User: The target is the DNA repair protein RadC from Sphingopyxis, possibly just one domain of it.

Target sequence: MARHLLRPLFEDGRETLLLAGFDAFERLVRLECVDGDATGRCVIPTRSWRTLLDGGIATVIMAHNHPSGIALPSDTDIGTTHNAALFLRTLGVDLVDHLIFVADGHFSFRTAEML

Starting nanobody, numbered sequentially: QVQLVESGGGLVQAGGSLRLSCAASRRDVIILAMAWFRQAPGKEREFVAKIIWVAGSTTYGDSVKGRFTISRDNAEYLVYLQMDSLKPEDTAVYYCAALAYRPSSRRPSEFDYWGQGTQVTVSS

Co-folded model of the target and the binder:
């Protein structure tokens, strides 16, 4: 499962959002980092999608961390996830999950039935 | 696969500085992270610094925090270790390592690509 692949890519201190693109055989093809934005935007920049989705992507997993140690999603996390899922669907790409990592745990949108 | 080549080692006086470089050449893998490790004679290999490739976030071993800085050139697949305020205890062979994902594998390995090492000697 993608959880073990992605967890090592997060360090404490700074909130980071990663987008992982997988091919039809569930192999990781591409990773993109989306820096936190001071404007409070709920939308991942178009350039990030363009780069991620360049060639052969069937599914996407979003992942980020909460340095606070609280794994529950914020309202912004929920909105961003919903908007990403709708956008990707228009391109025939599935958002499979959004994972939120904390030091000794995680939250999964899929498992929580919020996707 | 990944081939890693370190350079920049040498002899330096205590309190001095050195900059190590590691060039990665890769084929059919995604680099997830790059790291520096070191090994002094008769000691276990020690973690020095790591950089997460896509995000650029860094982690340091306690013994070097505040003195060493890892950085990268994303486009050229180069990793650097700037070593300042060097101490005789920093004398070791320094190894560049990569954590890479192979698309033919369901799971990434631990750091399983290593360079040949470069000697750093700090004289008192």
């Amino acid at each position: 499962m993608a959880r073990h692949l992605l967890r090592p890519l997060f360090e404490d201190g700074r909130e980071t959002l990663l987008l992982a693109g997988f091919d039809a055989f569930e192999r990781l093809v591409r990773l993109e980092c989306v820096d936190g934005d001071a404007t409070g935007r709920c939308v991942i920049p178009t350039r990030s999608w363009r780069t991620l989705l360049d060639g052969g992507i069937a599914t996407v997993i979003m992942a980020h961390n909460h340095p606070s140690g609280i794994a529950l999603p914020s309202d912004t996390d929920i909105g961003t996830t919903h908007n990403a899922a709708l956008f990707l669907r228009t391109l025939g790409v599935d958002l499979v999950d959004h994972l939120i990592f904390v030091a000794d745990g995680h939250f999964s949108f899929r498992t929580a039935e919020m996707l | 696969q990944v081939q890693l080549v370190e350079s920049g080692g040498g002899l330096v006086q205590a309190g001095g500085s050195l900059r190590l470089s590691c060039a990665a050449s890769r084929r059919d893998v995604i680099i997830l992270a790059m790291a520096w490790f070191r090994q002094a004679p008769g000691k276990e290999r020690e973690f020095v610094a790591k950089i997460i490739w896509v995000a650029g976030s860094t982690t340091y071993g306690d013994s070097v925090k505040g003195r060493f800085t890892i950085s990268r050139d994303n486009a050229e697949y180069l990793v650097y270790l700037q070593m300042d305020s060097l101490k005789p205890e920093d004398t070791a062979v320094y190894y560049c390592a990569a954590l890479a994902y192979r698309p033919s594998s369901r799971r990434p390995s631990e750091f399983d690509y290593w360079g040949q090492g470069t000697q750093v000697t700090v004289s008192s």

Model: Every structure and effect described here is computed by modelling the interface, and none is measured.

User: The first round makes V54A, Y101R and P108R in the binder. V54 sits against target L18, L31, E32 and C33. Y101 and P108 touch target L5, and Y101 also contacts L28 and hydrogen-bonds to its backbone. Is predicted binding tighter or looser?

Model: Far looser, with no reliable pose. Shrinking V54 and putting charges beside leucines probably both undermine hydrophobic packing.

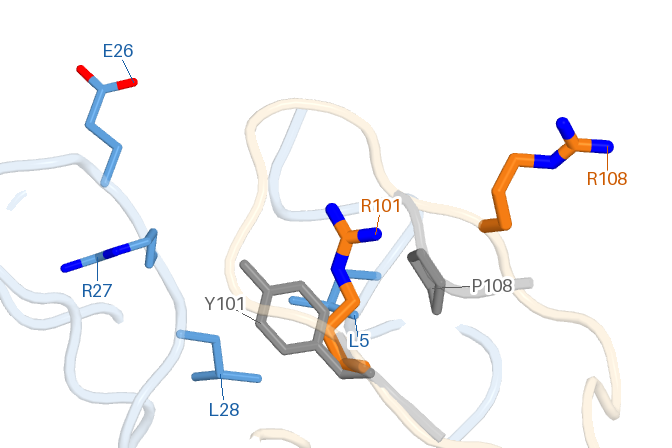
Y101R and P108R near target L5 and L28, with old side chains gray, new ones orange and target residues blue. Each close-up shows one of several predicted models, with close polar atoms joined by dashes; the description keeps to bonds found in a majority of the models.

User: Is L32I, A55V and F111Y an upgrade? Binder L32 grazes target L5, L9 and L31, A55 grazes T16 and C33, and F111 makes no lasting contact.

Model: No, a large predicted downgrade, and the model cannot place the binder confidently. Such faint original contacts do not explain the loss.

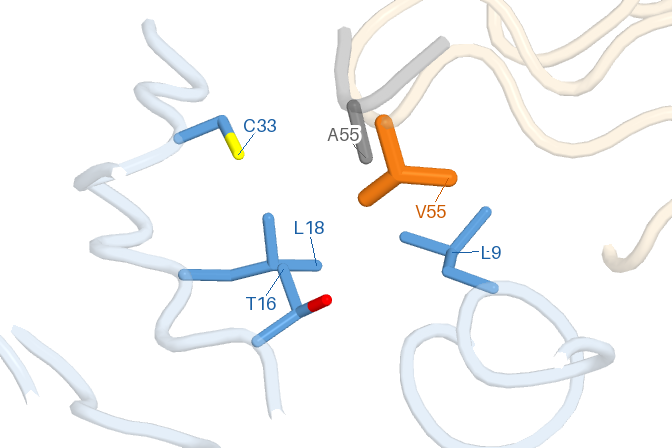
A55V with target L9, T16, L18 and C33.

User: What about I52V, T59I and Y101I? Binder I52 rests on target L9, T59 hydrogen-bonds to E11, and Y101 lies against L5 and L28.

Model: It is predicted to bind far less avidly, without a dependable pose. The substitutions remove a methyl group, a hydroxyl and an aromatic ring, and any of those could matter.

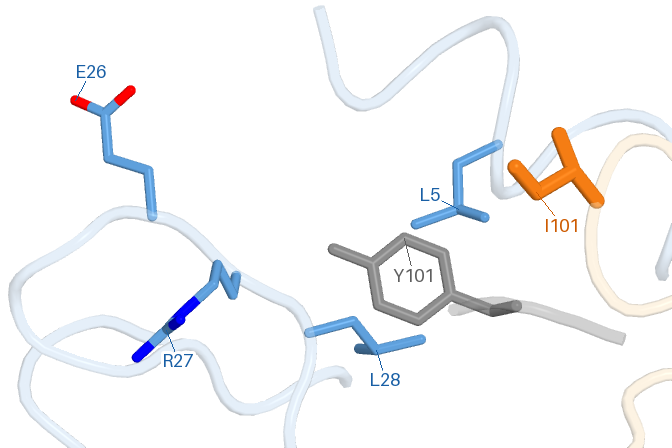
Y101I overlaid on the parent's pose, near target L5 and L28.

User: Next come V54T, Y101K and R106V. Binder V54 meets the target patch around L18 and L31, Y101 covers L5 and L28, and R106 has no stable contact. Tighter or looser?

Model: Far looser in the prediction, with no trustworthy pose. Threonine keeps valine's shape but adds polarity, and lysine replaces a ring with a charge. Both plausibly suit these leucines poorly.

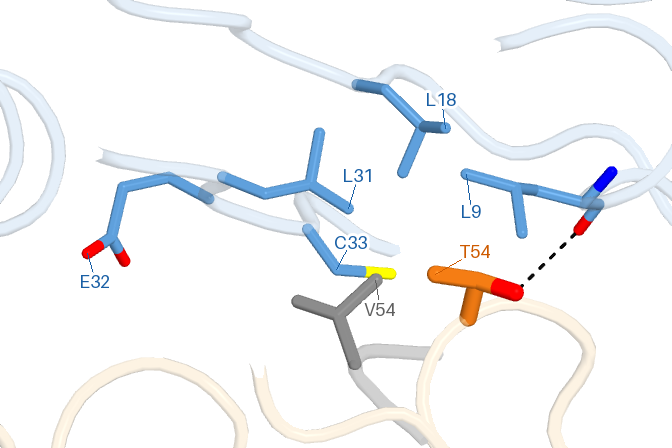
V54T with target L18, L31, E32 and C33.

User: Is K50M, I52E and S57T an upgrade? Binder K50 forms a salt bridge with target E11, S57 brushes that glutamate, and I52 touches L9.

Model: No, a steep predicted downgrade, leaving the pose uncertain. Methionine cannot form the salt bridge, and the new glutamate may be repelled by target E11.

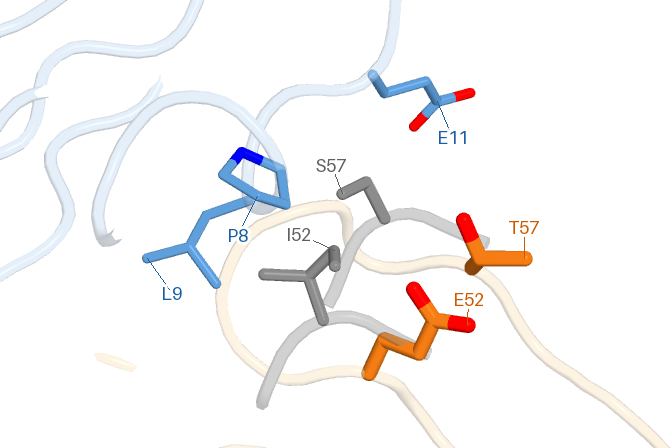
I52E and S57T with target P8, L9 and E11.

User: Does K50Y, T59D and P108V raise or lower predicted avidity? Binder K50 and T59 both engage target E11, while P108 rests on L5.

Model: It lowers it greatly, and no convincing pose emerges. Removing a positive charge and adding a negative one beside target E11 is the likely trouble.

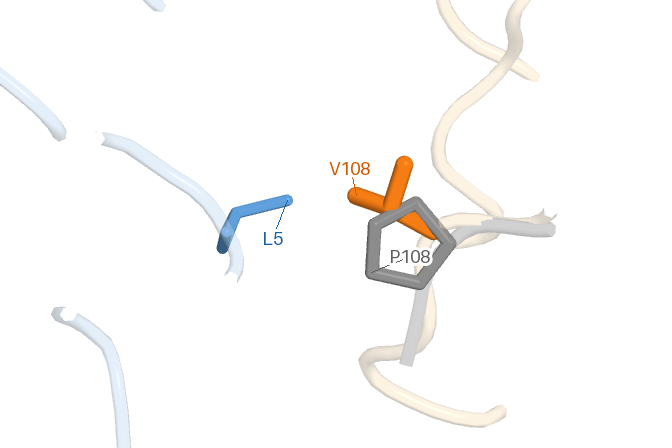
P108V overlaid on the parent's pose, beside target L5.

User: How does A55N, S57G and P108V compare? Binder A55 lightly touches target T16 and C33, S57 brushes E11, and P108 contacts L5.

Model: Predicted binding is about as tight, so the starting design remains the parent. N55 settles against target C33, G57 grazes R14, and V108 still meets L5, while binder I30 loses target V29 and V54 loses C33. Valine seems tolerable at 108, which points to K50Y or T59D in the previous round.

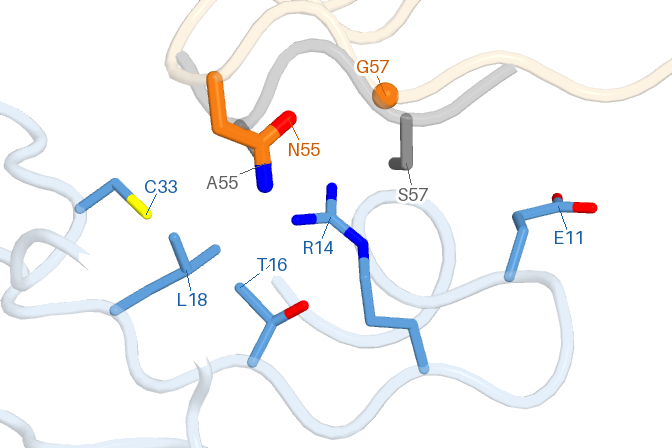
A55N and S57G near target E11, R14, T16 and C33.

User: Is I30V, K50L and P103G an upgrade? Binder I30 lies against target L28 and V29, K50 pairs with E11, and P103 just reaches R27.

Model: No, a major predicted downgrade, with no reliable placement. The missing salt bridge is again a suspect, though a smaller residue at 30 or a floppier CDR3 loop could contribute.

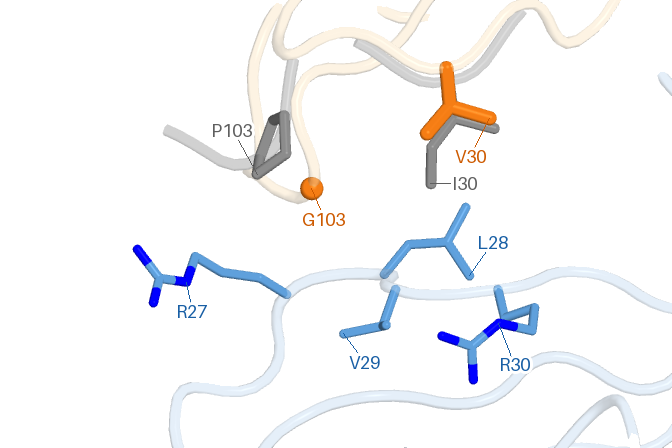
I30V and P103G overlaid on the parent's pose, near target R27, L28 and V29.

User: What do L99R and P103Q do to predicted avidity? In the binder's CDR3, L99 has no persistent contact and P103 skims target R27.

Model: They raise it, and this variant becomes the parent. Q103 hydrogen-bonds to the backbone of target L28, R99 grazes P8, and binder L32 now packs against target L5. Unlike proline, glutamine can donate hydrogen bonds, which may help at this exposed strand edge, but neither substitution is tested alone.

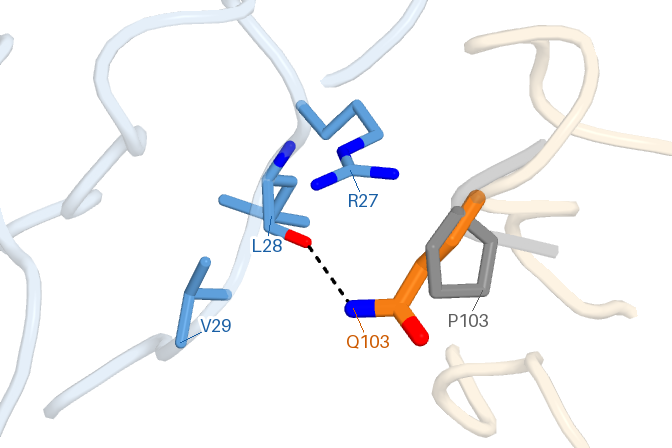
P103Q with target R27, L28 and V29.

User: Now take A55I and Q103P. Binder A55 brushes target T16 and C33, and Q103 bonds to the L28 backbone. Tighter or looser?

Model: Looser, according to the model. I55 reaches target L9, F10, T16 and L18, and P103 leans on R27, but the hydrogen bond goes, as does binder L32's packing on target L5. The added hydrophobic contact apparently fails to compensate, or itself shifts the fit.

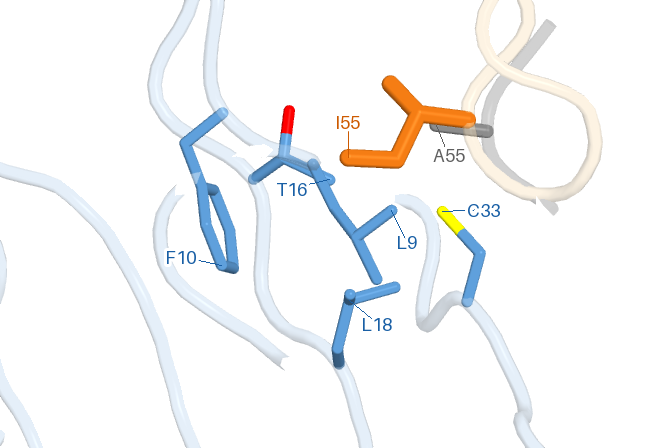
A55I with target L9, F10, T16 and L18.

User: Is R106V with P108G an upgrade? In this parent, binder R106 hydrogen-bonds to the backbone of target F25 and lies against R27, while P108 touches L5.

Model: No, a predicted downgrade. Neither new residue holds a contact. Binder Q103 trades its hydrogen bond for packing on target R27, T59 loses its bond to E11, and binder L32 loses target L5. The shorter side chains may leave CDR3 poorly anchored, unsettling the wider interface.

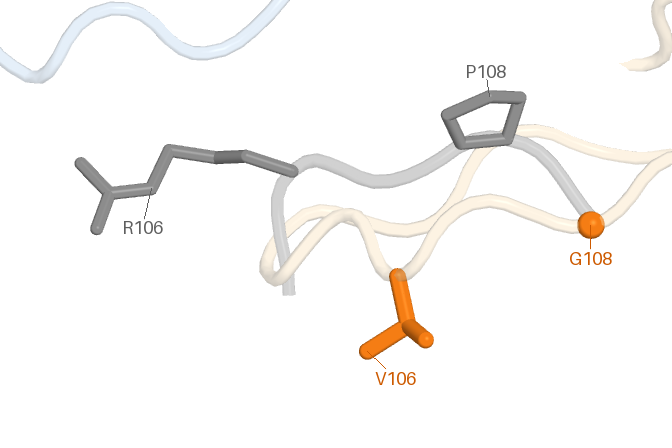
R106V and P108G, with the parent overlaid on the new pose and no target residue near enough to show.

User: Does A55N, T59L and S105I bind more or less avidly in the model? Binder A55 skims target T16 and C33, T59 hydrogen-bonds to E11, and S105 has no steady partner.

Model: Far less avidly is the prediction. N55 meets target C33, L59 only grazes E11, and I105 stays free. Binder S57 gains a hydrogen bond to target D12 and R99 packs on P8, but binder L32, I52 and V54 lose their packing on target L9, E11 and C33, respectively. CDR2 may be seated less well.

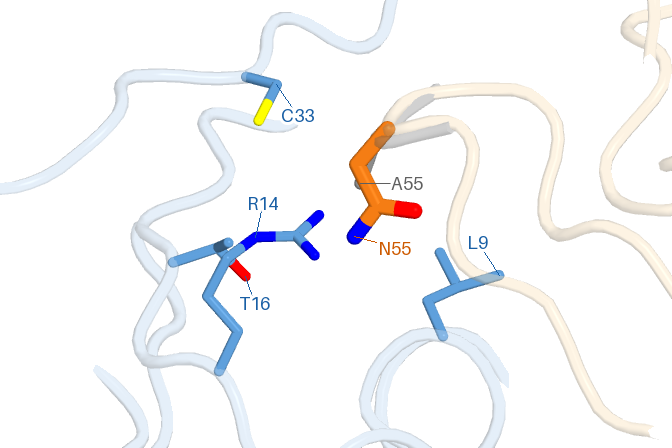
A55N with target L9, R14, T16 and C33.

User: What about L32M, K50E and R106H? Binder L32 rests on target L5 and L9, K50 pairs with E11, and R106 engages F25 and R27.

Model: Modelled binding is far looser, with no credible pose. K50E turns attraction to target E11 into likely repulsion, although the other substitutions also alter interface residues.

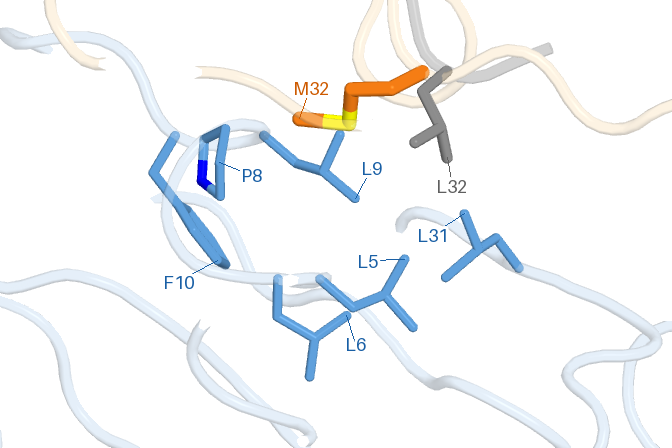
L32M overlaid on the parent's pose, near target L5, L9 and L31.

User: Is A55N, S57G and T59L an upgrade? Binder A55 grazes target T16 and C33, S57 now rests on E11, and T59 hydrogen-bonds to it.

Model: Yes, a predicted upgrade, and the new parent. N55 touches target C33 and hydrogen-bonds to R14 through its own backbone. G57 skims D12 and R14, and L59 packs against E11 and D12. Binder I52 gains target D12 and R99 packs on P8, though binder L32 loses L9.

A55N and T59L fared badly alongside S57 and I105, so context matters. Glycine may give CDR2 the room or flexibility to settle against this target loop.

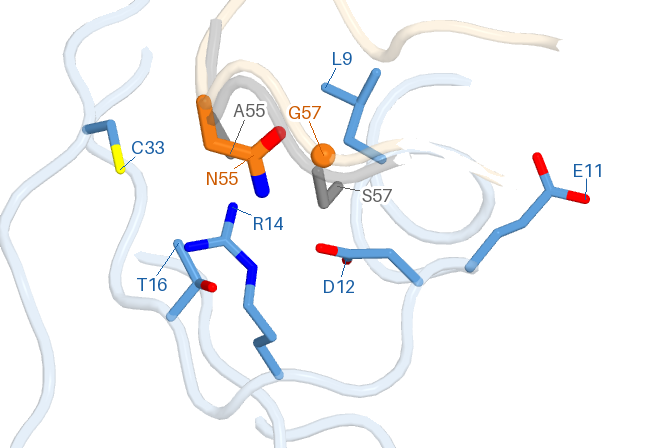
A55N and S57G near target E11, D12, R14 and C33.

User: How do D28N, V29S and S105I affect predicted avidity? None of these binder residues touches the target consistently.

Model: The variant is expected to bind more avidly and becomes the parent. The new residues make no lasting contacts either, so contacts do not explain the gain. Loop shape or the removal of a negative charge might.

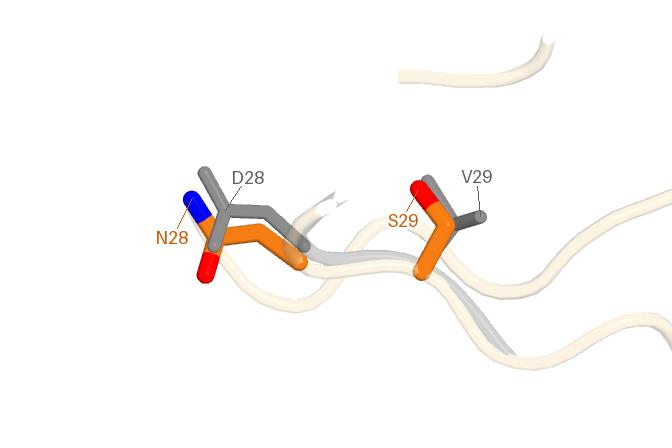
D28N and V29S, with no target residue near enough to show.

User: Is K50F, L59V and R106Y tighter or looser? Binder K50 pairs with target E11, L59 covers E11 and D12, and R106 bonds to the F25 backbone while lying along E26 and R27.

Model: Far looser, as modelled. F50 touches target E11 without a salt bridge, V59 keeps only D12, Y106 merely brushes M1, and binder P108 loses L5. Aromatic rings seem poor replacements for these long, positive side chains.

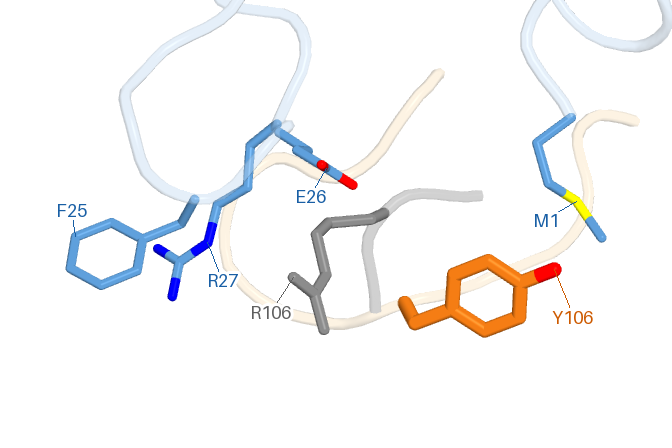
R106Y with target M1, F25, E26 and R27.

User: Is N55G with Q103P an upgrade? Binder N55 contacts target C33 and makes a backbone hydrogen bond to R14, and Q103 bonds to the L28 backbone.

Model: No, a large predicted downgrade, with the pose unresolved. Proline again removes the glutamine's bond, and glycine may loosen CDR2 while giving up side-chain packing on target C33.

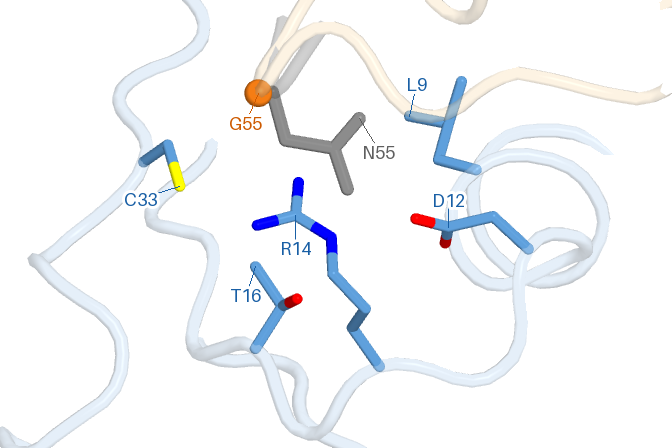
N55G overlaid on the parent's pose, near target R14, T16 and C33.

User: Which design is best overall?

Model: The one carrying D28N, V29S, A55N, S57G, T59L, L99R, P103Q and S105I. It has a confidently modelled interface and is predicted to bind far better than the start.

Final sequence: QVQLVESGGGLVQAGGSLRLSCAASRRNSIILAMAWFRQAPGKEREFVAKIIWVNGGTLYGDSVKGRFTISRDNAEYLVYLQMDSLKPEDTAVYYCAARAYRQSIRRPSEFDYWGQGTQVTVSS

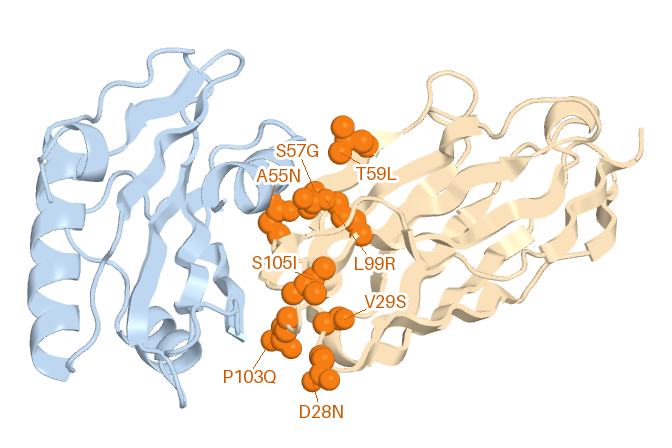
The final complex, with the target pale blue, the binder pale orange and side chains that differ from the start as orange spheres.

User: What does this target want from a binder?

Model: The predictions favor hydrophobic side chains over its leucine-rich surface: binder I30 on target L28 and V29, L32 and P108 on L5, I52 on L9, V54 on L18 and L31, and aromatic Y101 across L5 and L28. Valine also appears acceptable at 108.

Around that surface, they favor positive K50 opposite target E11, and hydrogen bonds from binder Y101 and Q103 to the L28 backbone and from R106 to the F25 backbone. Binder N55, G57 and L59 work as a set along the target loop from E11 to R14, while R99 rests on P8.

They disfavor replacing binder K50 or Y101, adding acidic residues near target E11, shrinking or polarizing binder I52 and V54, and restoring proline at 103. Every round combines substitutions, so these preferences for individual positions remain inferences.